Changing a nanobody against a barstar-domain protein, step by step

The surface this nanobody covered had two neighbouring parts: a helical face mixing acidic, aromatic and small residues, and an exposed stretch of beta strand with a proline-rich loop leading into it. The target was a barstar (barnase inhibitor) domain-containing protein from the Terrabacteria group, and the sequence used may be just one domain of it. All structures and outcomes here were computed, and none came from an experiment.

Target sequence: MTIENDDQAGPQAGGPVGPGIVLLDPASASDPSEVVRVWRNAGWRIFHMAGGADLDAVLTGFGNTLSFPSWYGHNLDALRDCLADVEGDTAVLWTGWQPFQRGNPQDWGRLVDVIGQRLDEDDLDGFAFLLG

Starting nanobody: QVQLVESGGGLVQAEGSLRLSCLVSGDVFDILLIGWYRQAPGKQREFVARITGFGFTNYADSVRGRFTISKDNSKKTLYLQMGSLQPEDTAVYYCRLTEGGQYWGQGTQVTVSS

Residues are numbered straight along each chain, without an antibody numbering scheme. In the starting model, the binder's CDR2 lay across the helical face, with R50, T52, F54, F56 and N58 making contact. Framework residue Y37 and CDR3 residue R96 both reached the target's D120. Further along CDR3, the backbone of T98, G100 and G101 paired with the target's I21 and P19, while L32 and L33 of CDR1 rested on the strand. Every change below was made in the binder and compared with the working design, meaning the best one up to that point.

Step 1 was R50I, and predicted affinity fell sharply. In CDR2, R50 had formed salt bridges with the target's D113 and D120 and lain over G116 between them. Those acids sit about two helical turns apart, a gap that arginine's long chain and broad charged tip can serve. Isoleucine is short and uncharged, so it probably left them without a shared partner. The variant had no reliable modelled pose, and the starting sequence remained the working design.

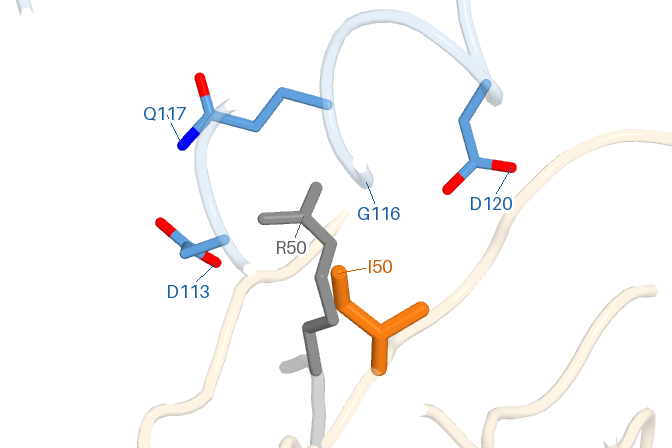
R50I beside target residues D113, G116, Q117 and D120, with the old side chain in gray, the new one in orange and the target's residues in blue. Only one of the repeated predictions is pictured each time, with dashes for its possible hydrogen bonds; the text goes by what most predictions agree on, which may be fewer bonds.

Step 2, R96Y, also gave a much lower predicted affinity. This CDR3 arginine had made a salt bridge to the target's D120 and a hydrogen bond to the backbone of L119. Tyrosine can donate a hydrogen bond, but it brings no positive charge and its rigid ring has a different reach. With no settled placement for the variant, the lost charge pairing is an inferred cause. The change was dropped.

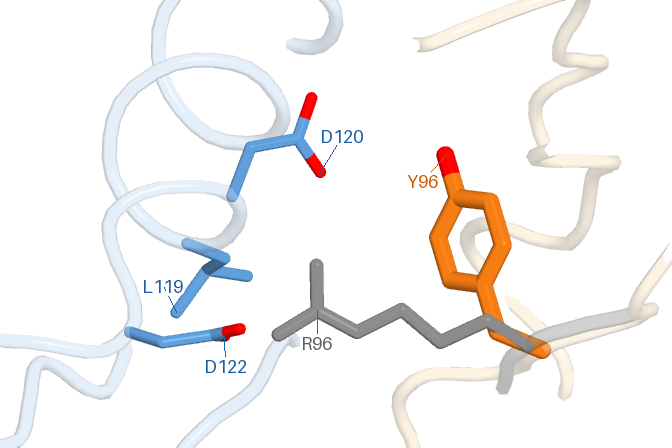
R96Y laid onto the earlier design's pose, near target residues L119, D120 and D122.

Step 3 tried F29Y, which left predicted affinity about the same. F29 in CDR1 had no consistent contact with the target, and the tyrosine only grazed the target's G15 and L23. An extra hydroxyl at the rim of the interface apparently had little to gain or disturb. The working design kept F29.

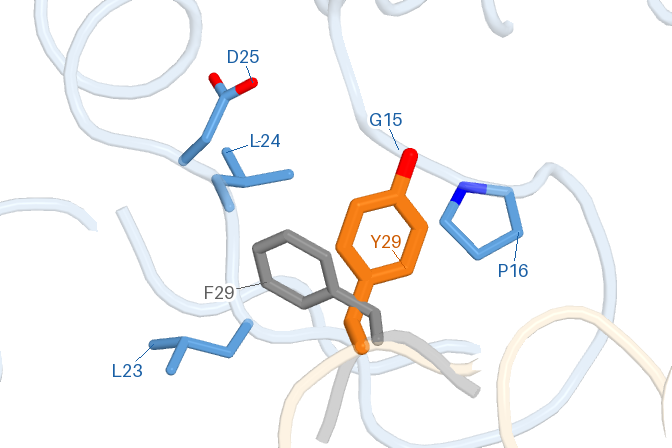
F29Y with target residues G15, P16, L23, L24 and D25.

With R96L in step 4, predicted affinity was far lower. Leucine keeps some of arginine's hydrocarbon stem but can make neither the salt bridge to the target's D120 nor the side-chain hydrogen bond to L119. No dependable pose emerged, and the change was discarded. Since an aromatic and an aliphatic replacement had fared alike, merely filling this space did not seem to be enough.

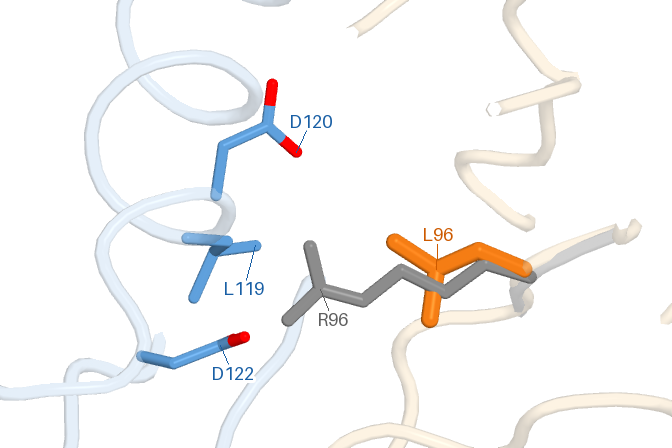
R96L laid onto the earlier design's pose, with target residues L119, D120 and D122.

Step 5 made R50F, and the result was a large loss of predicted affinity. Phenylalanine has more bulk than isoleucine and might in principle cover the target's G116, but its ring offers the carboxylates of D113 and D120 no charge or conventional hydrogen bond. Covering such groups without a partner is usually costly. The variant could not be placed with confidence, so R50 stayed.

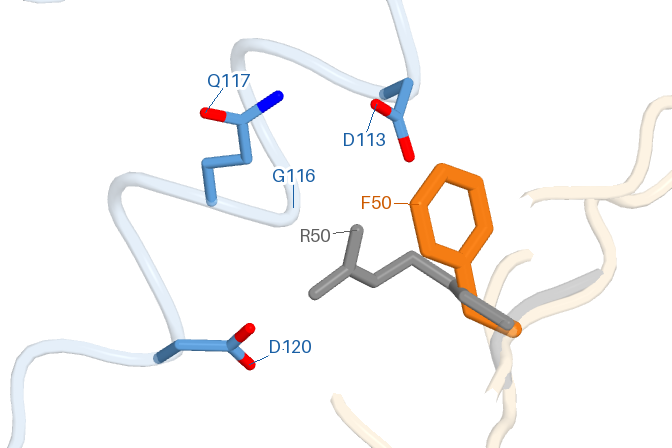
R50F laid onto the earlier design's pose, facing target residues D113, G116, Q117 and D120.

Step 6 combined G100Y+Q102N, and predicted affinity came out lower. Both positions are in CDR3. G100 had made a main-chain hydrogen bond with the target's P19, while Q102 only brushed P19, L119 and D122. Tyrosine adds bulk and restricts a backbone that glycine leaves flexible, and asparagine shortens the reach of the amide. The binding pose was uncertain and either change could have been responsible. Neither was kept.

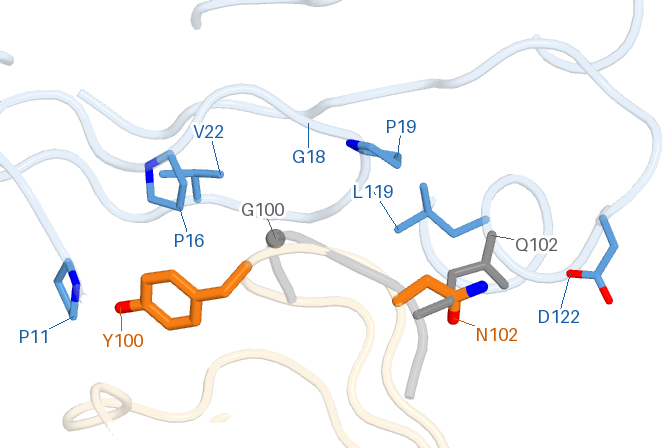
G100Y+Q102N near target residues P16, G18, P19, V22, L119 and D122.

For step 7, R50M+G100L, predicted affinity dropped a long way. Methionine is long and flexible like arginine, yet it cannot replace the salt bridges to the target's D113 and D120. Leucine meanwhile put a branched side chain where G100 had bonded to P19. The pair gave no trustworthy pose and was set aside. Losing R50 had been enough for drops of this size before, so the step said little about leucine at position 100.

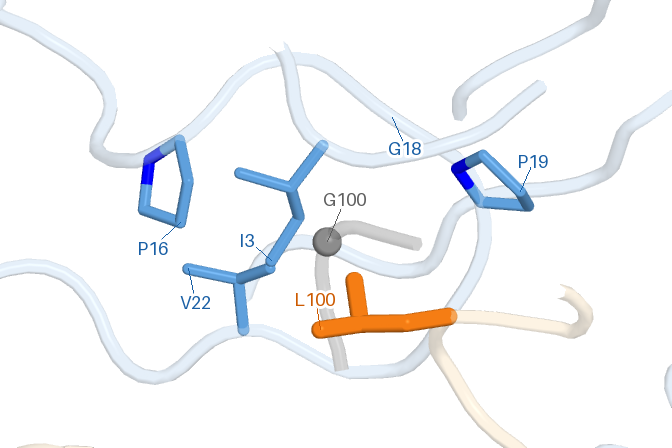
G100L laid onto the earlier design's pose, with target residues P16, G18, P19 and V22.

Step 8 was G100F alone, and predicted affinity was essentially unchanged. The new ring rested against the target's V22, a reasonable hydrophobic partner, but the backbone hydrogen bond that glycine had made with P19 was gone. The gain and the loss may have roughly cancelled. Position 100 could evidently hold a large side chain, though with no clear benefit here the working design retained glycine.

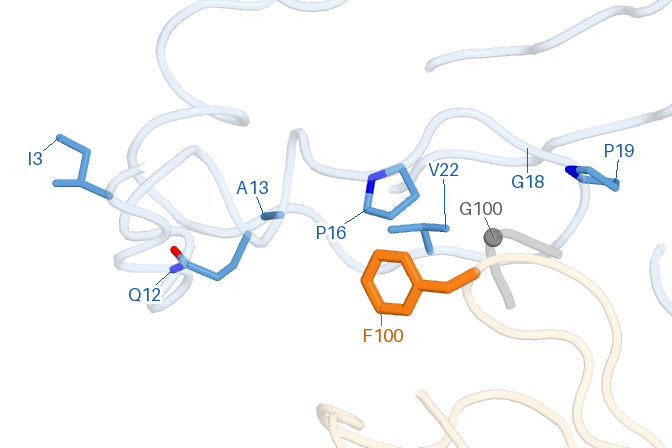
G100F among target residues A13, P16, G18, P19 and V22.

R50V was step 9, and it left predicted affinity much lower. Valine is too short to span the target's D113, G116 and D120 as arginine had, and it is nonpolar. Again the model found no convincing placement, and the change was rejected. Small, branched and aromatic hydrophobes had now each given a similar result at position 50, which pointed to their shared lack of a charged, hydrogen-bonding tip.

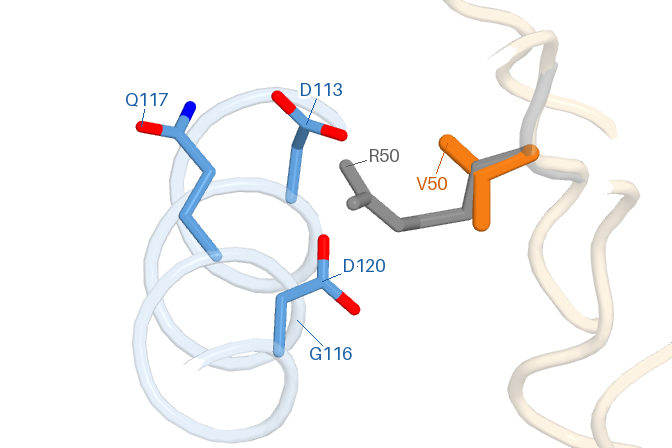
R50V laid onto the earlier design's pose, beside target residues D113, G116, Q117 and D120.

In step 10, L33A+F56Y lowered predicted affinity steeply. L33 in CDR1 had leaned on the target's I21, and alanine removes most of that hydrophobic surface. F56 in CDR2 had lain against G109, R110 and D113, where the glycine leaves room for a ring to approach the helix. Tyrosine preserves the ring but adds a hydroxyl that needs space and a partner. The complex was poorly defined, the two effects could not be separated, and both changes were dropped.

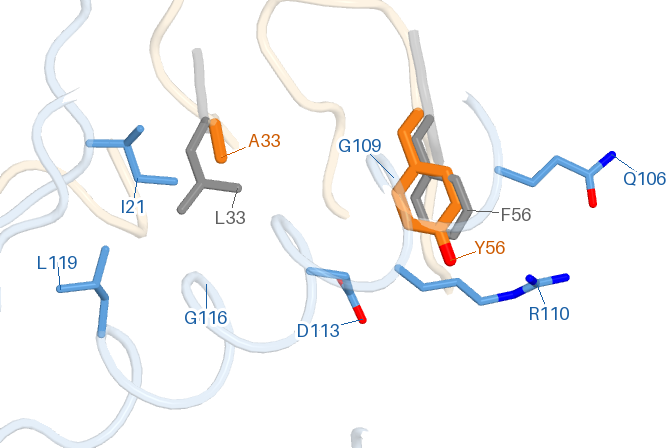
L33A+F56Y laid onto the earlier design's pose, with target residues I21, G109, R110, D113 and G116.

Step 11 paired F56L+Y103G, for a far lower predicted affinity. Leucine stays hydrophobic but lacks the flat face that F56 had presented to the target's G109, R110 and D113. Y103, at the end of CDR3, had no regular target contact, although swapping it for glycine could loosen the loop from within the nanobody. Without a credible pose, both explanations stayed open. The working design did not change.

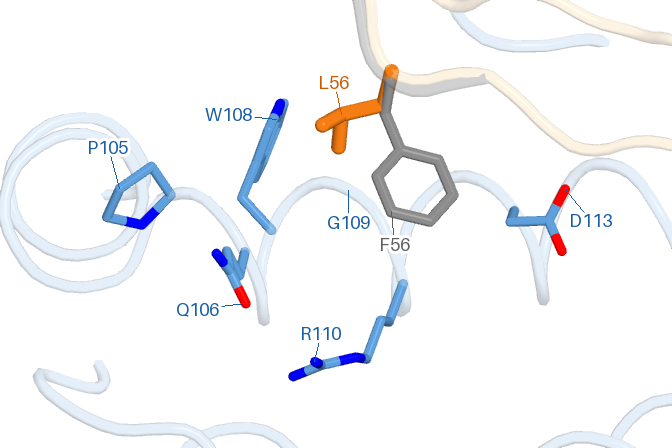
F56L laid onto the earlier design's pose, near target residues Q106, W108, G109, R110 and D113.

Predicted affinity after step 12, F56W+E99G, was likewise much lower. Tryptophan may have been too large for the spot F56 occupied over the target's G109. E99 had only skimmed P19, G20 and I21, but it sat within the CDR3 stretch that paired with the target's backbone, where a glycine would add flexibility. This variant also lacked a reliable pose and was not kept. All the F56 replacements had lost heavily, but each came with a second change, so the case for phenylalanine was only suggestive.

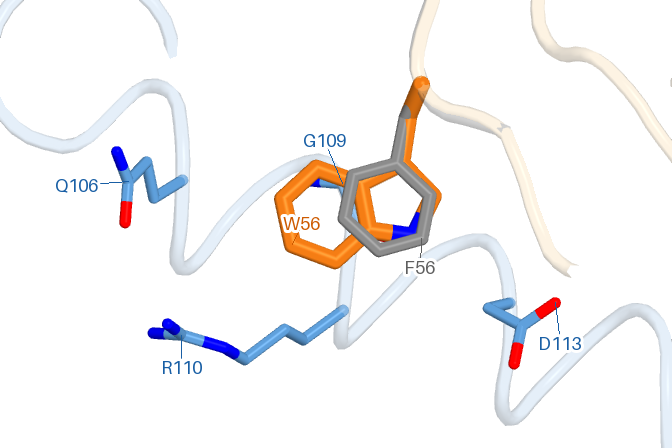
F56W laid onto the earlier design's pose, against target residues Q106, G109, R110 and D113.

Step 13, G101L, cut predicted affinity severely. G101 in CDR3 had hydrogen bonded through its backbone to the target's P19. Leucine has the same main-chain atoms, so the trouble probably lay in crowding or in a backbone shape that glycine adopts more easily. The model could not settle the complex well enough to tell which, and G101 remained. Unlike its neighbour at position 100, it had not tolerated the bulky residue it was given.

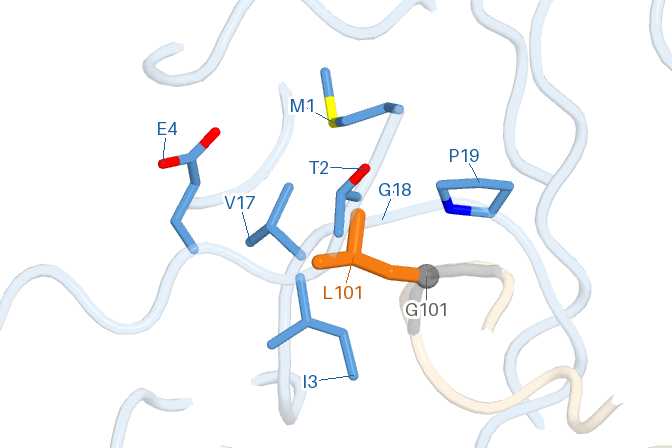
G101L with target residues I3, E4, V17, G18 and P19.

Step 14 brought E99S+G100Y, and predicted affinity was lower. Serine removed the charge and length of E99, which had lightly touched the target's P19, G20 and I21, and tyrosine again replaced the glycine bonded to P19. The pose was unresolved and the pair was discarded. Both variants containing G100Y had lost ground while G100F had been neutral. That could mean the hydroxyl was unwelcome, but tyrosine was never tested alone.

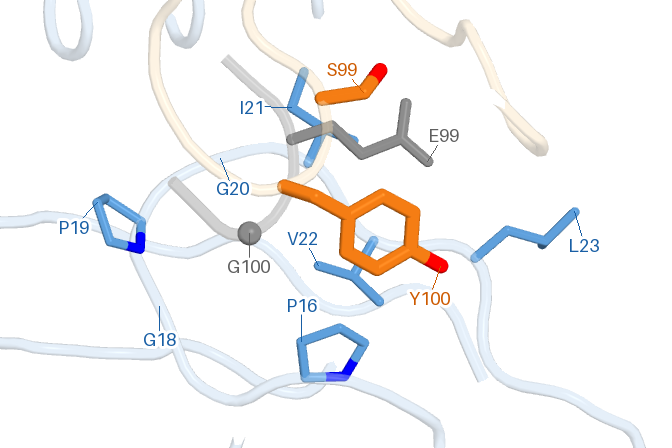
G100Y+E99S beside target residues P19, G20, I21, V22 and L23.

Step 15 was R96A+G100E, with a major fall in predicted affinity. Alanine gave up the links R96 had made to the target's D120 and L119. Glutamate at position 100 placed a negative charge near the largely nonpolar P19 and V22. No firm pose was found. The earlier R96 replacements suggested that losing the arginine could account for the drop, leaving the glutamate's effect unknown. The starting sequence was still the working design.

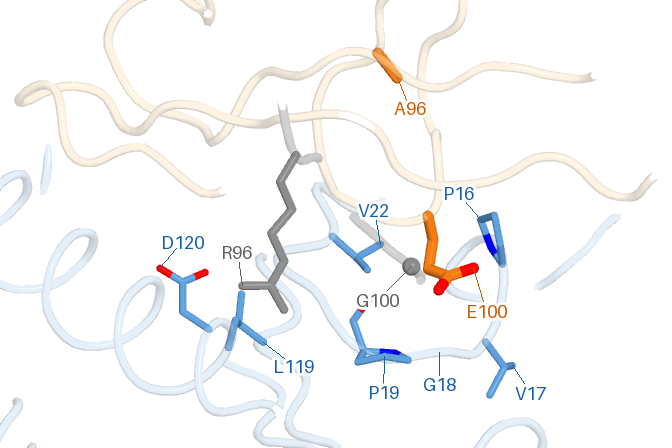
G100E+R96A laid onto the earlier design's pose, with target residues P19, V22, L119 and D120.

Step 16 made T98S, and predicted affinity was much higher. Serine kept the main-chain hydrogen bond that T98 had made with the target's I21, while the contacts around it shifted. The backbone of G100 now bonded to I21 instead of P19, and Q102 settled against P19. Serine is threonine without a methyl group, so a plausible reading is that the smaller, unbranched side chain let CDR3 fit more closely along the target's strand. T98S became part of the working design.

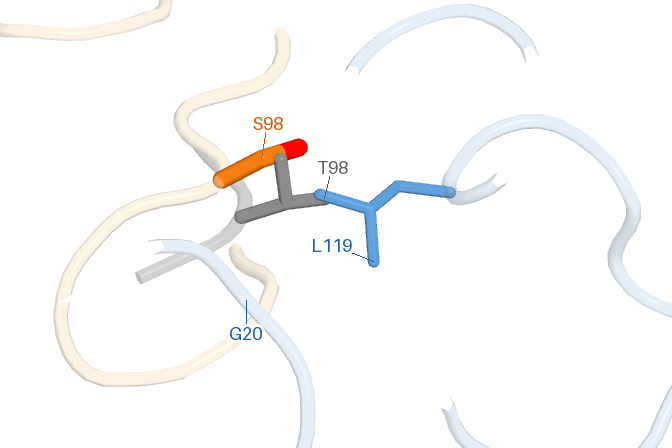
T98S near target residues G20 and L119.

Step 17 added T52V+G100F to that design, and predicted affinity was higher. In CDR2, valine touched the target's V112 just as threonine had, but with a methyl replacing the hydroxyl, which suits a hydrophobic partner. F100 preserved the backbone bond to I21 and added ring contact with V22. In step 8 the same ring had come at the expense of a hydrogen bond, so T98S may have made it easier to accommodate. Neither change was tested alone on this background, however, so the gain belonged to the pair. Both were kept.

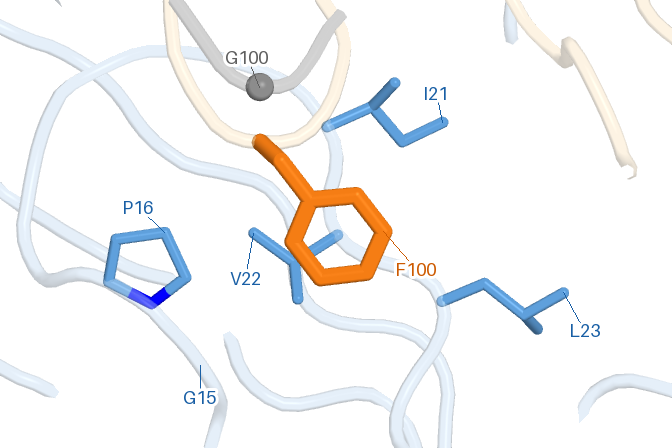
G100F with target residues G15, P16, I21, V22 and L23.

The best design overall was therefore T52V+T98S+G100F, with a confidently modelled interface and a predicted affinity far above that of the start.

Final nanobody: QVQLVESGGGLVQAEGSLRLSCLVSGDVFDILLIGWYRQAPGKQREFVARIVGFGFTNYADSVRGRFTISKDNSKKTLYLQMGSLQPEDTAVYYCRLSEFGQYWGQGTQVTVSS

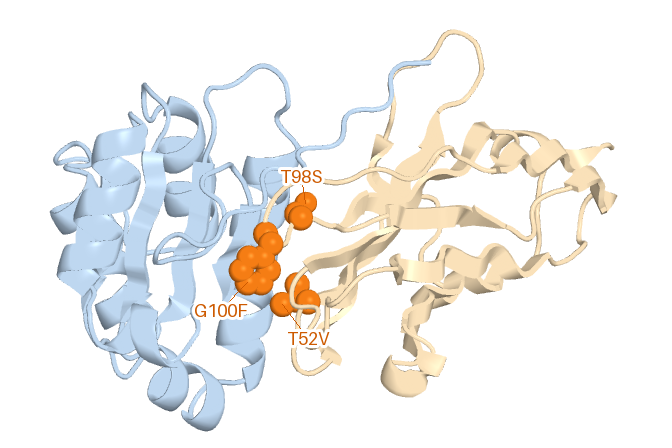
The whole final complex, with the target in pale blue, the binder in pale orange and the side chains that differ from the start as orange spheres.

For this target, the predictions favored positive charge facing the acidic patch. In the final model, the binder's R50 bridged the target's D113 and D120, and R96 paired with D120 and D122, supported by hydrogen bonds from Y37 to D120 and from N58 to D113. Around them, the preferred design had aromatic and hydrophobic cover: F54 on the target's W97, Q101 and W108, F56 over G109 and R110, V52 on V112, and L32 and L33 on I21. Of these, F54 and L32 were never varied, and the others changed only in pairs.

Along the target's strand, the predictions favored a CDR3 that could pair backbone to backbone with I21, with a small serine at position 98 and, alongside S98 and V52, a phenylalanine at 100 reaching V22. They argued most clearly against uncharged replacements for R50 or R96 and against leucine in place of G101, and more tentatively against replacing F56 or putting tyrosine at position 100.